# Shaping a minibinder for a PadR-like protein

The target is a PadR-like family transcriptional regulator from Paenibacillus.

Target sequence: MSLQIYILGLLHKGDYHPYDVKKRILQGTNNAVNVTDGNLYYNFEALLKKEFIQKSQIIQAENRPDKITYSITPKGREAFKEEIYKSFKNAKSIRTLLPVLPFLEYVDAKKLFFYVEDVLERLNKRAKEFEEKGLATEIDPVNPDYKMLIGEVVTESIKLEIQMFNKLLLVLKTRLSSPTL

Starting binder sequence: SDDDEDALERIMELLEELDDLDEMFQDVAMDILDSPGDDPEKWAELAEIAQMMNDVKDRLEEVLKN

Predicted complex (target, then binder):
Amino acid sequence: MSLQIYILGLLHKGDYHPYDVKKRILQGTNNAVNVTDGNLYYNFEALLKKEFIQKSQIIQAENRPDKITYSITPKGREAFKEEIYKSFKNAKSIRTLLPVLPFLEYVDAKKLFFYVEDVLERLNKRAKEFEEKGLATEIDPVNPDYKMLIGEVVTESIKLEIQMFNKLLLVLKTRLSSPTL
Amino acid sequence: SDDDEDALERIMELLEELDDLDEMFQDVAMDILDSPGDDPEKWAELAEIAQMMNDVKDRLEEVLKN
């Protein structure tokens, strides 16, 4: 997920000045992710050129200068959704989906549920393939004993991913039962 | 990435690279299991991919320190 998609995600919550977005990124990552001012403004300019965001203004009531804020456009909302769907559709591990979790309310949970089920089907098939091949390898005496370990390591790694995607599926199932804005 | 100005973008690229390398690791592991006996070239291929994954993990750790 790029900085541009993360900016678009945050702009679903309200209209912000780029500095407010930077502050939210730092807070949301416990200061682990640094965003330079130059990079921040570069990405806002890129989003403007793509028409994914537009300028908005807050009229100051208390003698302060006007503050330029940005709002997400309908085109930006569609680009955001398509990128999130692509991430779920092509997911190979839970690790790449964790940064998306704050934004699940802005996309179609039914579509995400479908993609996670598809990921689980592929993972279950893959784990079964390794289990079956490991057994066939164990039976044939030409194979050295340590060869079995590679199958076991890969199988258990896939089972851990299956467990994590099942937990994500439960999160999405709750959203299908609870209407959002 | 030629846009090394953004730690979040760099982290996401490295995580995606780990996912791609893990898929390659699994493919070679399956090839090893599919082959009777022992094939040193396939084990060498697996070791190369594992080293590439470790290199990506080191780069990820470096980005997270800064």
């Amino acid at each position: 997920m790029s900085l541009q998609i993360y900016i678009l995600g945050l702009l679903h919550k309200g209209d912000y000045h780029p500095y407010d977005v930077k502050k939210r990124i730092l807070q949301g990552t416990n200061n682990a992710v640094n965003v330079t001012d130059g990079n921040l403004y570069y990405n806002f300019e890129a989003l403007l050129k793509k028409e994914f965001i537009q300028k908005s203004q807050i009229i100051q009531a208390e003698n302060r200068p006007d503050k330029i804020t940005y709002s997400i456009t309908p085109k930006g909302r569609e680009a955001f959704k398509e990128e999130i769907y692509k991430s779920f559709k092509n997911a190979k591990s839970i690790r790449t989906l964790l940064p998306v979790l704050p934004f699940l309310e802005y996309v179609d949970a039914k579509k995400l549920f479908f993609y996670v089920e598809d990921v689980l089907e592929r993972l279950n098939k893959r784990a079964k393939e390794f289990e079956e091949k490991g057994l066939a390898t164990e039976i044939d005496p030409v194979n050295p004993d340590y060869k079995m370990l590679i199958g076991e390591v890969v199988t258990e790694s896939i089972k851990l991913e299956i467990q994590m995607f099942n937990k994500l599926l439960l999160v999405l199932k709750t959203r299908l039962s609870s209407p959002t804005l | 990435s030629d846009d090394d100005e953004d730690a979040l973008e760099r982290i996401m690229e490295l995580l995606e690279e780990l996912d791609d390398l893990d898929e390659m690791f699994q493919d070679v592991a399956m090839d090893i299991l599919d082959s009777p006996g022992d094939d040193p070239e396939k084990w060498a291929e697996l070791a190369e991919i594992a080293q590439m994954m470790n290199d990506v993990k080191d780069r990820l750790e470096e980005v997270l320190k800064n």

The structures and the effects of every swap are inferred from computer predictions, not measured.

## The start of the binder's first helix

Is Ala7Gly in the binder likely to strengthen binding?

Prediction: No, it is probably neutral. Ala7 only brushes target Val33 and Asn34, while glycine makes a backbone-to-backbone hydrogen bond with that asparagine. Glycine's flexibility in a helix may offset the gain. The starting design remains the parent, the best design so far, on which the next variant is built.

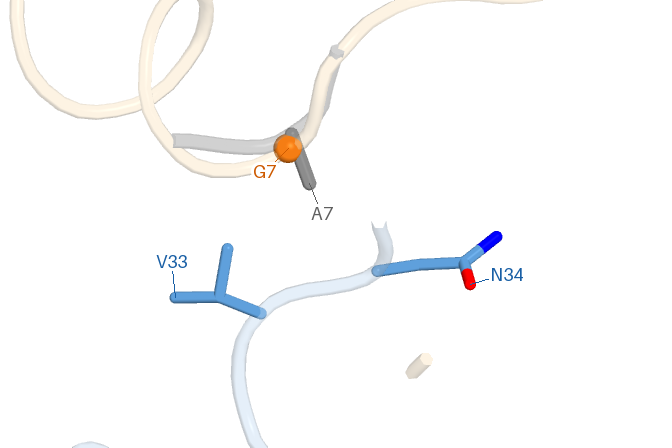
Ala7Gly beside target Val33 and Asn34, with the old side chain in gray, the new residue in orange and target residues in blue. Dashes in these pictures mark polar contacts in a single prediction; only those that persist from model to model count as bonds in the text.

What is the expected affinity change for Leu8Met with Glu9Asp?

Prediction: An increase. Leu8 rests against target Tyr6, and the flexible methionine also reaches target Leu3 and Val33. Asp9 keeps the glutamate's contact with target Ser2 and adds a hydrogen bond to the backbone of target Leu3. Either the wider hydrophobic contact or the polar anchor could help. Both swaps enter the parent.

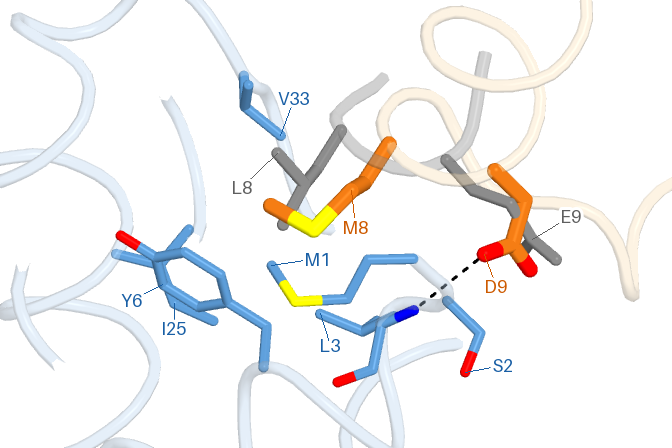
Leu8Met and Glu9Asp near target Ser2, Leu3, Tyr6 and Val33.

## Along the first helix and into the connecting loop

Would Gln26Trp with Gly37Tyr tend to improve or spoil modelled binding?

Prediction: It tends to spoil it badly. Tryptophan keeps the glutamine's contacts with target Phe130, Val154 and Ile158, but loses its hydrogen bond to target Arg126. Tyr37 gives up the glycine's backbone hydrogen bonds to target Asn143 and Lys147, and binder Ile32 and Leu33 lose backbone bonds too. The loop may need glycine's freedom to bend, though either swap could be responsible.

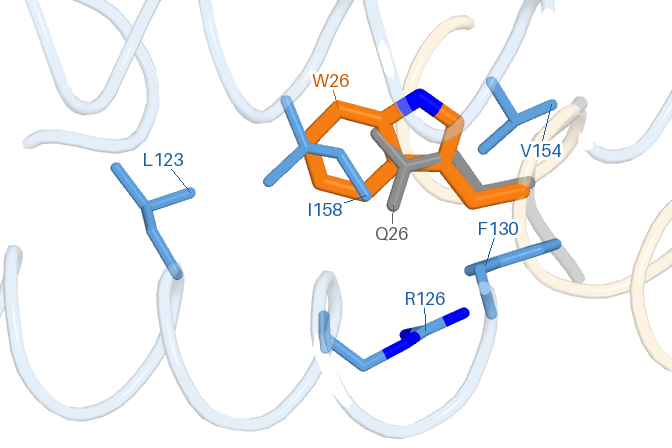
Gln26Trp among target Arg126, Phe130, Val154 and Ile158.

Do Met8Glu and Asp19Leu cost us any predicted binding?

Prediction: Yes, a great deal. Glu8 brings a charge to a hydrophobic patch and loses contact with target Leu3. Asp19 touches target Lys92, hydrogen-bonds to target Ser93 and forms a salt bridge with target Arg95, whereas leucine merely rests against the serine. Both swaps look mismatched to their surroundings, and neither is kept.

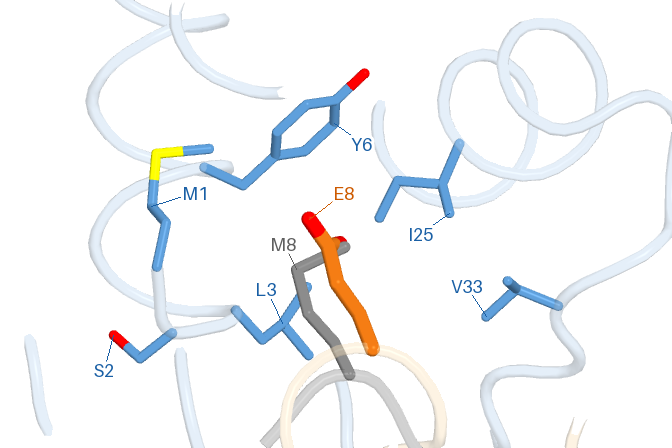
Met8Glu near target Leu3, Tyr6 and Val33.

Is Met12Glu likely to strengthen binding?

Prediction: No, it probably weakens it. Methionine lies against target Met1 and Thr96. Glutamate gains hydrogen bonds to the backbone of target Met1 and Ser2 but leaves the threonine. Those bonds may not repay the lost packing and the cost of partly burying a charge.

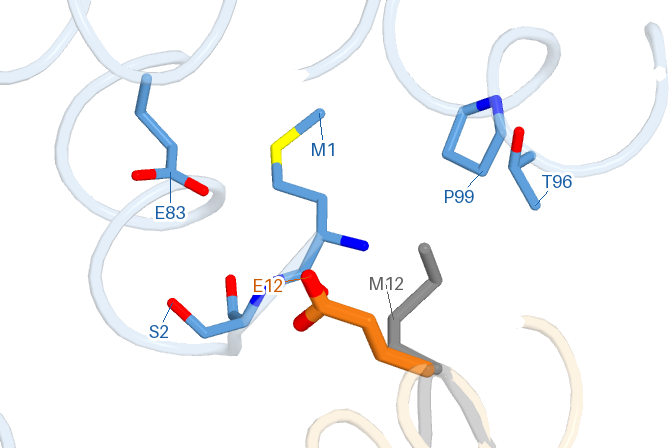
Met12Glu beside target Met1, Ser2, Thr96 and Pro99.

What affinity change should we expect from Leu33Tyr?

Prediction: A large decrease. Leucine nestles among target Phe130, Lys133, Thr137, Ile150 and Gly151. The variant cannot be placed reliably on the target, so its contacts are unknown. Tyrosine's rigid ring may be too bulky for this site.

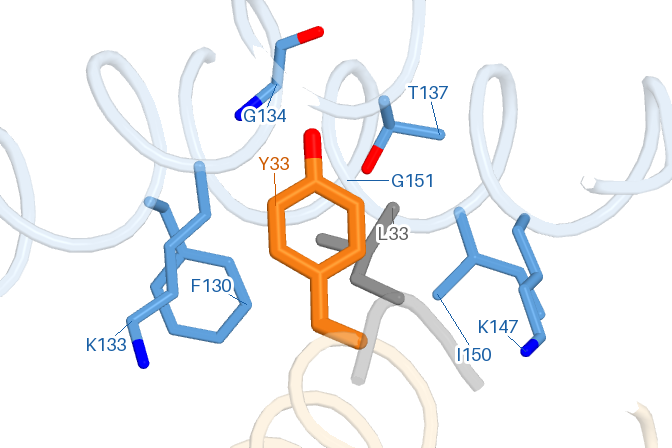
Leu33Tyr with target Phe130, Lys133, Thr137, Ile150 and Gly151.

Would Met8Thr, Asp9Lys, Ala29Glu and Leu33Ala together improve or spoil modelled binding?

Prediction: They spoil it severely, and no trustworthy binding arrangement emerges. Judging from the parent, Thr8 and Ala33 shrink useful hydrophobic side chains, Lys9 replaces a hydrogen-bond acceptor, and Glu29 puts a charge against target Phe130 and Ile150. Any of these could contribute, and the parent stands.

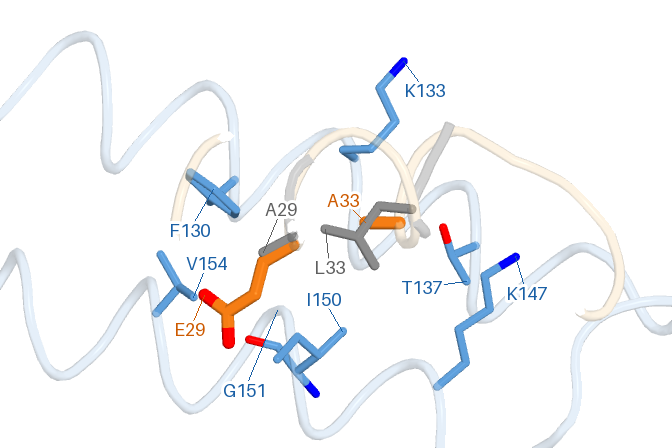
Leu33Ala and Ala29Glu, laid onto the parent's pose, near target Phe130, Lys133, Thr137 and Ile150.

Does Met12Ile with Asp38Ala cost us anything in predicted binding?

Prediction: Yes, some binding is lost. The shorter, branched isoleucine keeps target Met1 but no longer reaches target Thr96. Asp38 sits against target Pro144 and Tyr146 and hydrogen-bonds to the tyrosine, while alanine only grazes them. Both replacements for Met12 lose the threonine, suggesting that reach matters, although the loop swap may share the blame here.

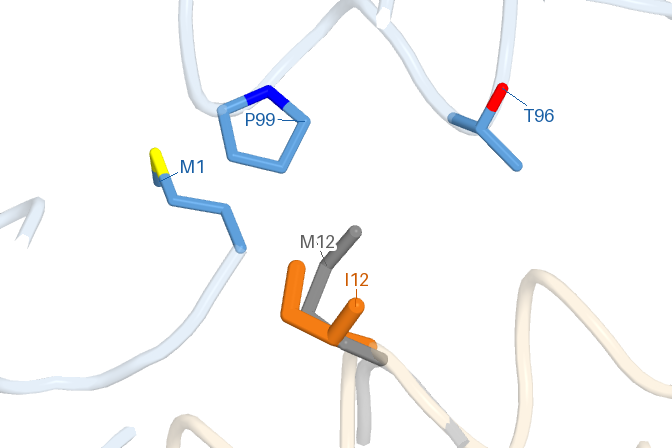
Met12Ile near target Met1, Thr96 and Pro99.

## The binder's termini and the interface rim

What is the expected affinity change for Asp3Glu, Asp6Ser, Glu16His and Pro40Glu together?

Prediction: An increase. Ser6 retains the aspartate's contact with target Leu3 and adds target Asn39. His16 settles against target Thr96, where Glu16 has no lasting contact. Glu3 loses a faint touch on target Asn39, and position 40 has no steady partner before or after. Ser6 and His16 are plausible contributors, but neither is tested alone. All four swaps join the parent.

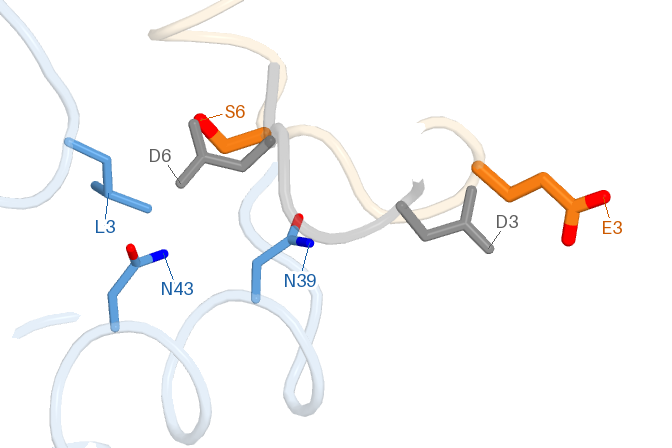
Asp6Ser and Asp3Glu near target Leu3, Asn39 and Asn43.

Are Glu5Leu and Asp9Arg likely to strengthen binding?

Prediction: No, they probably weaken it greatly. Position 5 only skims the target with either residue. Arg9 loses the aspartate's hydrogen bond to the backbone of target Leu3 and finds no stable partner, while binder Ser6 loses target Asn39. Arginine's side chain cannot accept that bond, making it the likelier culprit.

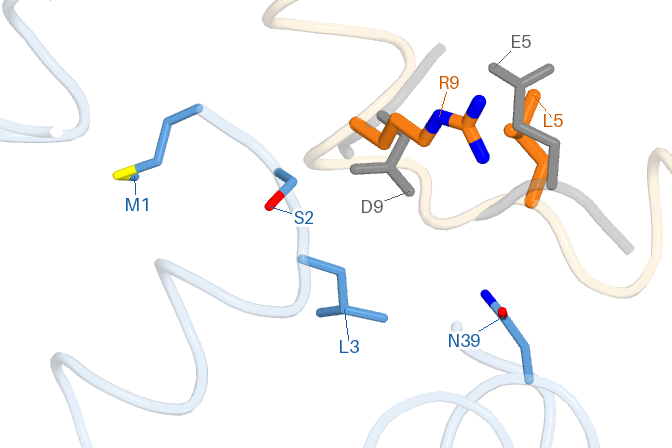
Glu5Leu and Asp9Arg with target Met1, Ser2, Leu3 and Asn39.

What affinity change should we expect from Leu64Lys?

Prediction: An increase. Near the end of the second helix, leucine and lysine alike make only glancing contact with target Ala32, so the contacts do not explain the gain. Lys64 is carried forward.

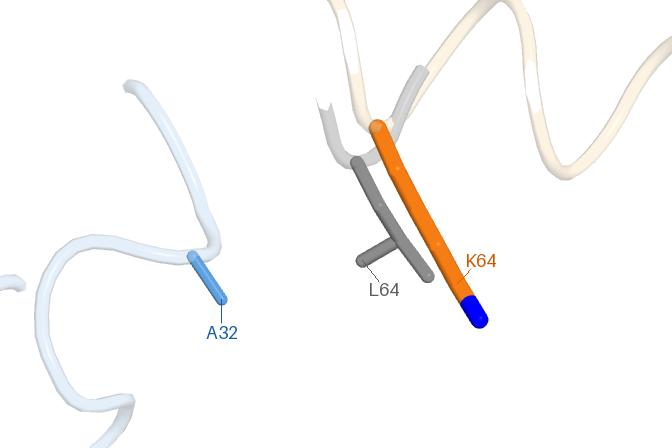
Leu64Lys beside target Ala32.

## The connecting loop, first helix and N-terminal tail

Would Leu15Tyr with Asp38Asn tend to improve or spoil modelled binding?

Prediction: It seems to do neither. Tyrosine leans on target Arg95 as leucine does. Asn38 keeps the hydrogen bond to target Tyr146 but loses the packing against that residue and target Pro144. Binder Ile32 and Gly37 also lose backbone bonds to target Lys147 and Asn143, respectively, with little net effect. The parent is unchanged.

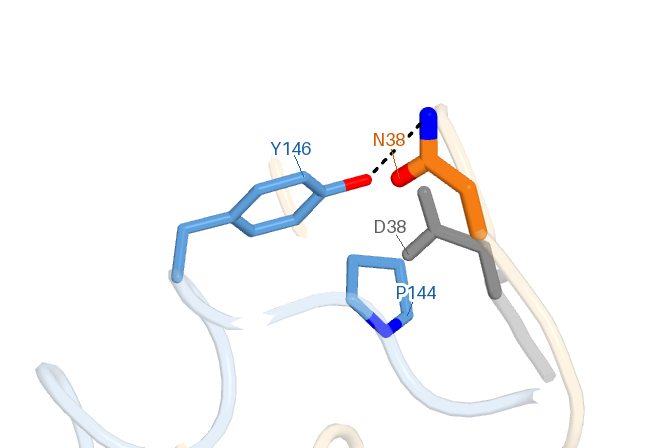
Asp38Asn beside target Pro144 and Tyr146.

Does Asp38Asn cost us predicted binding when paired with Asp58Ala?

Prediction: No, binding holds. Asn38 again preserves the hydrogen bond to target Tyr146, and position 58 has no steady target contact either way. Hydrogen bonding may therefore matter more than charge at position 38. Neither swap is adopted.

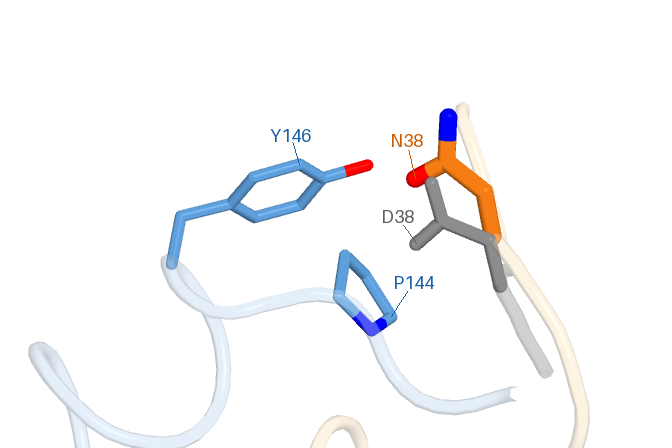
Asp38Asn in this variant, with target Pro144 and Tyr146.

Is Ala7Ser with Leu15Lys likely to strengthen binding?

Prediction: No, it probably weakens it. Ser7 turns a light touch into a hydrogen bond with the backbone of target Asn34. Lys15 still lies against target Arg95, but now sets like charges together, and binder Leu18 loses contact with that arginine. Repulsion would fit the apparent tolerance for uncharged tyrosine here, though serine may also destabilize the helix.

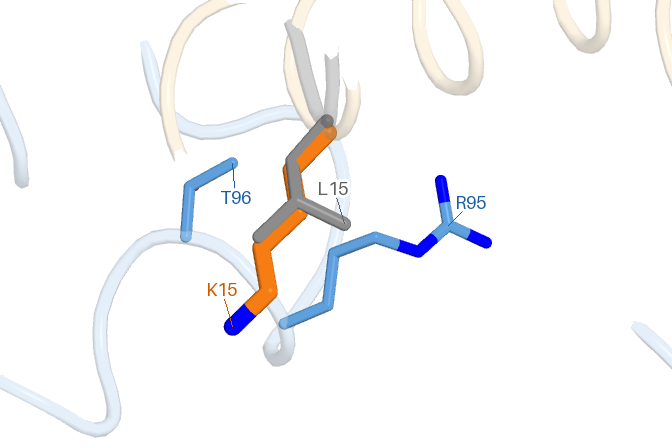
Leu15Lys near target Arg95 and Thr96.

What is the expected affinity change for Glu5Met?

Prediction: None to speak of. Both side chains only graze target Asn39, so this tail position seems to contribute little. The parent keeps Glu5.

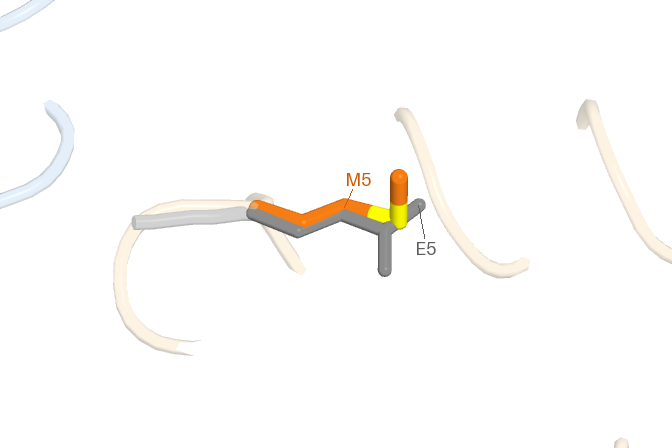
Glu5Met, with no target residue close enough to be drawn.

## The whole interface

The best design carries Asp3Glu, Asp6Ser, Leu8Met, Glu9Asp, Glu16His, Pro40Glu and Leu64Lys. It is predicted to bind far better than the starting design, with a confidently modelled interface.

Final binder sequence: SDEDESAMDRIMELLHELDDLDEMFQDVAMDILDSPGDDEEKWAELAEIAQMMNDVKDRLEEVKKN

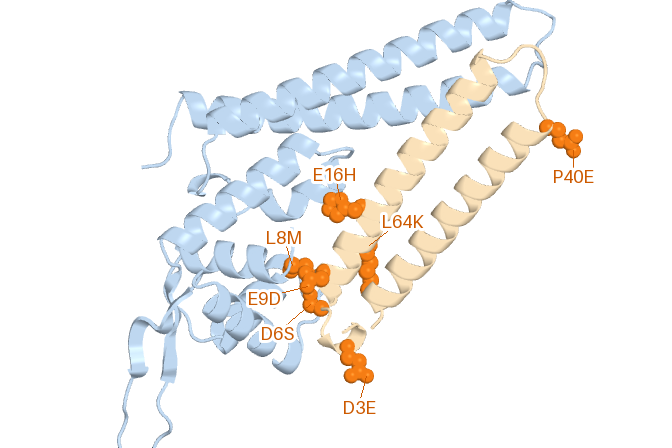
The final complex, with the target pale blue, the binder pale orange and side chains that differ from the start as orange spheres.

Near the target's N-terminus, the predictions favor flexible hydrophobic side chains at binder positions 8 and 12, methionine in both, and a short hydrogen-bond acceptor, aspartate, at 9. Ser6 and His16 add contacts as part of a favored group, while Lys64 is favored for reasons the contacts leave open.

Around target Lys92 and Arg95, they favor an uncharged residue at binder position 15 and retaining the salt bridges of Asp19, Asp20 and Glu23, though the last two are never varied. Farther along, binder Gln26 supplies a hydrogen bond to target Arg126, and Leu33 a moderately sized hydrophobic side chain beside target Phe130. The binder's loop appears best served by Gly37 and by aspartate or asparagine at 38. Binder Trp43 and Leu46, also untested, cover target Ile150.

The predictions most directly discourage glutamate at binder position 12 and tyrosine at 33. Combined swaps also argue against negative charge at 8 or 29, positive charge at 9 or 15, a hydrophobic residue at 19, and large aromatic rings at 26 or 37.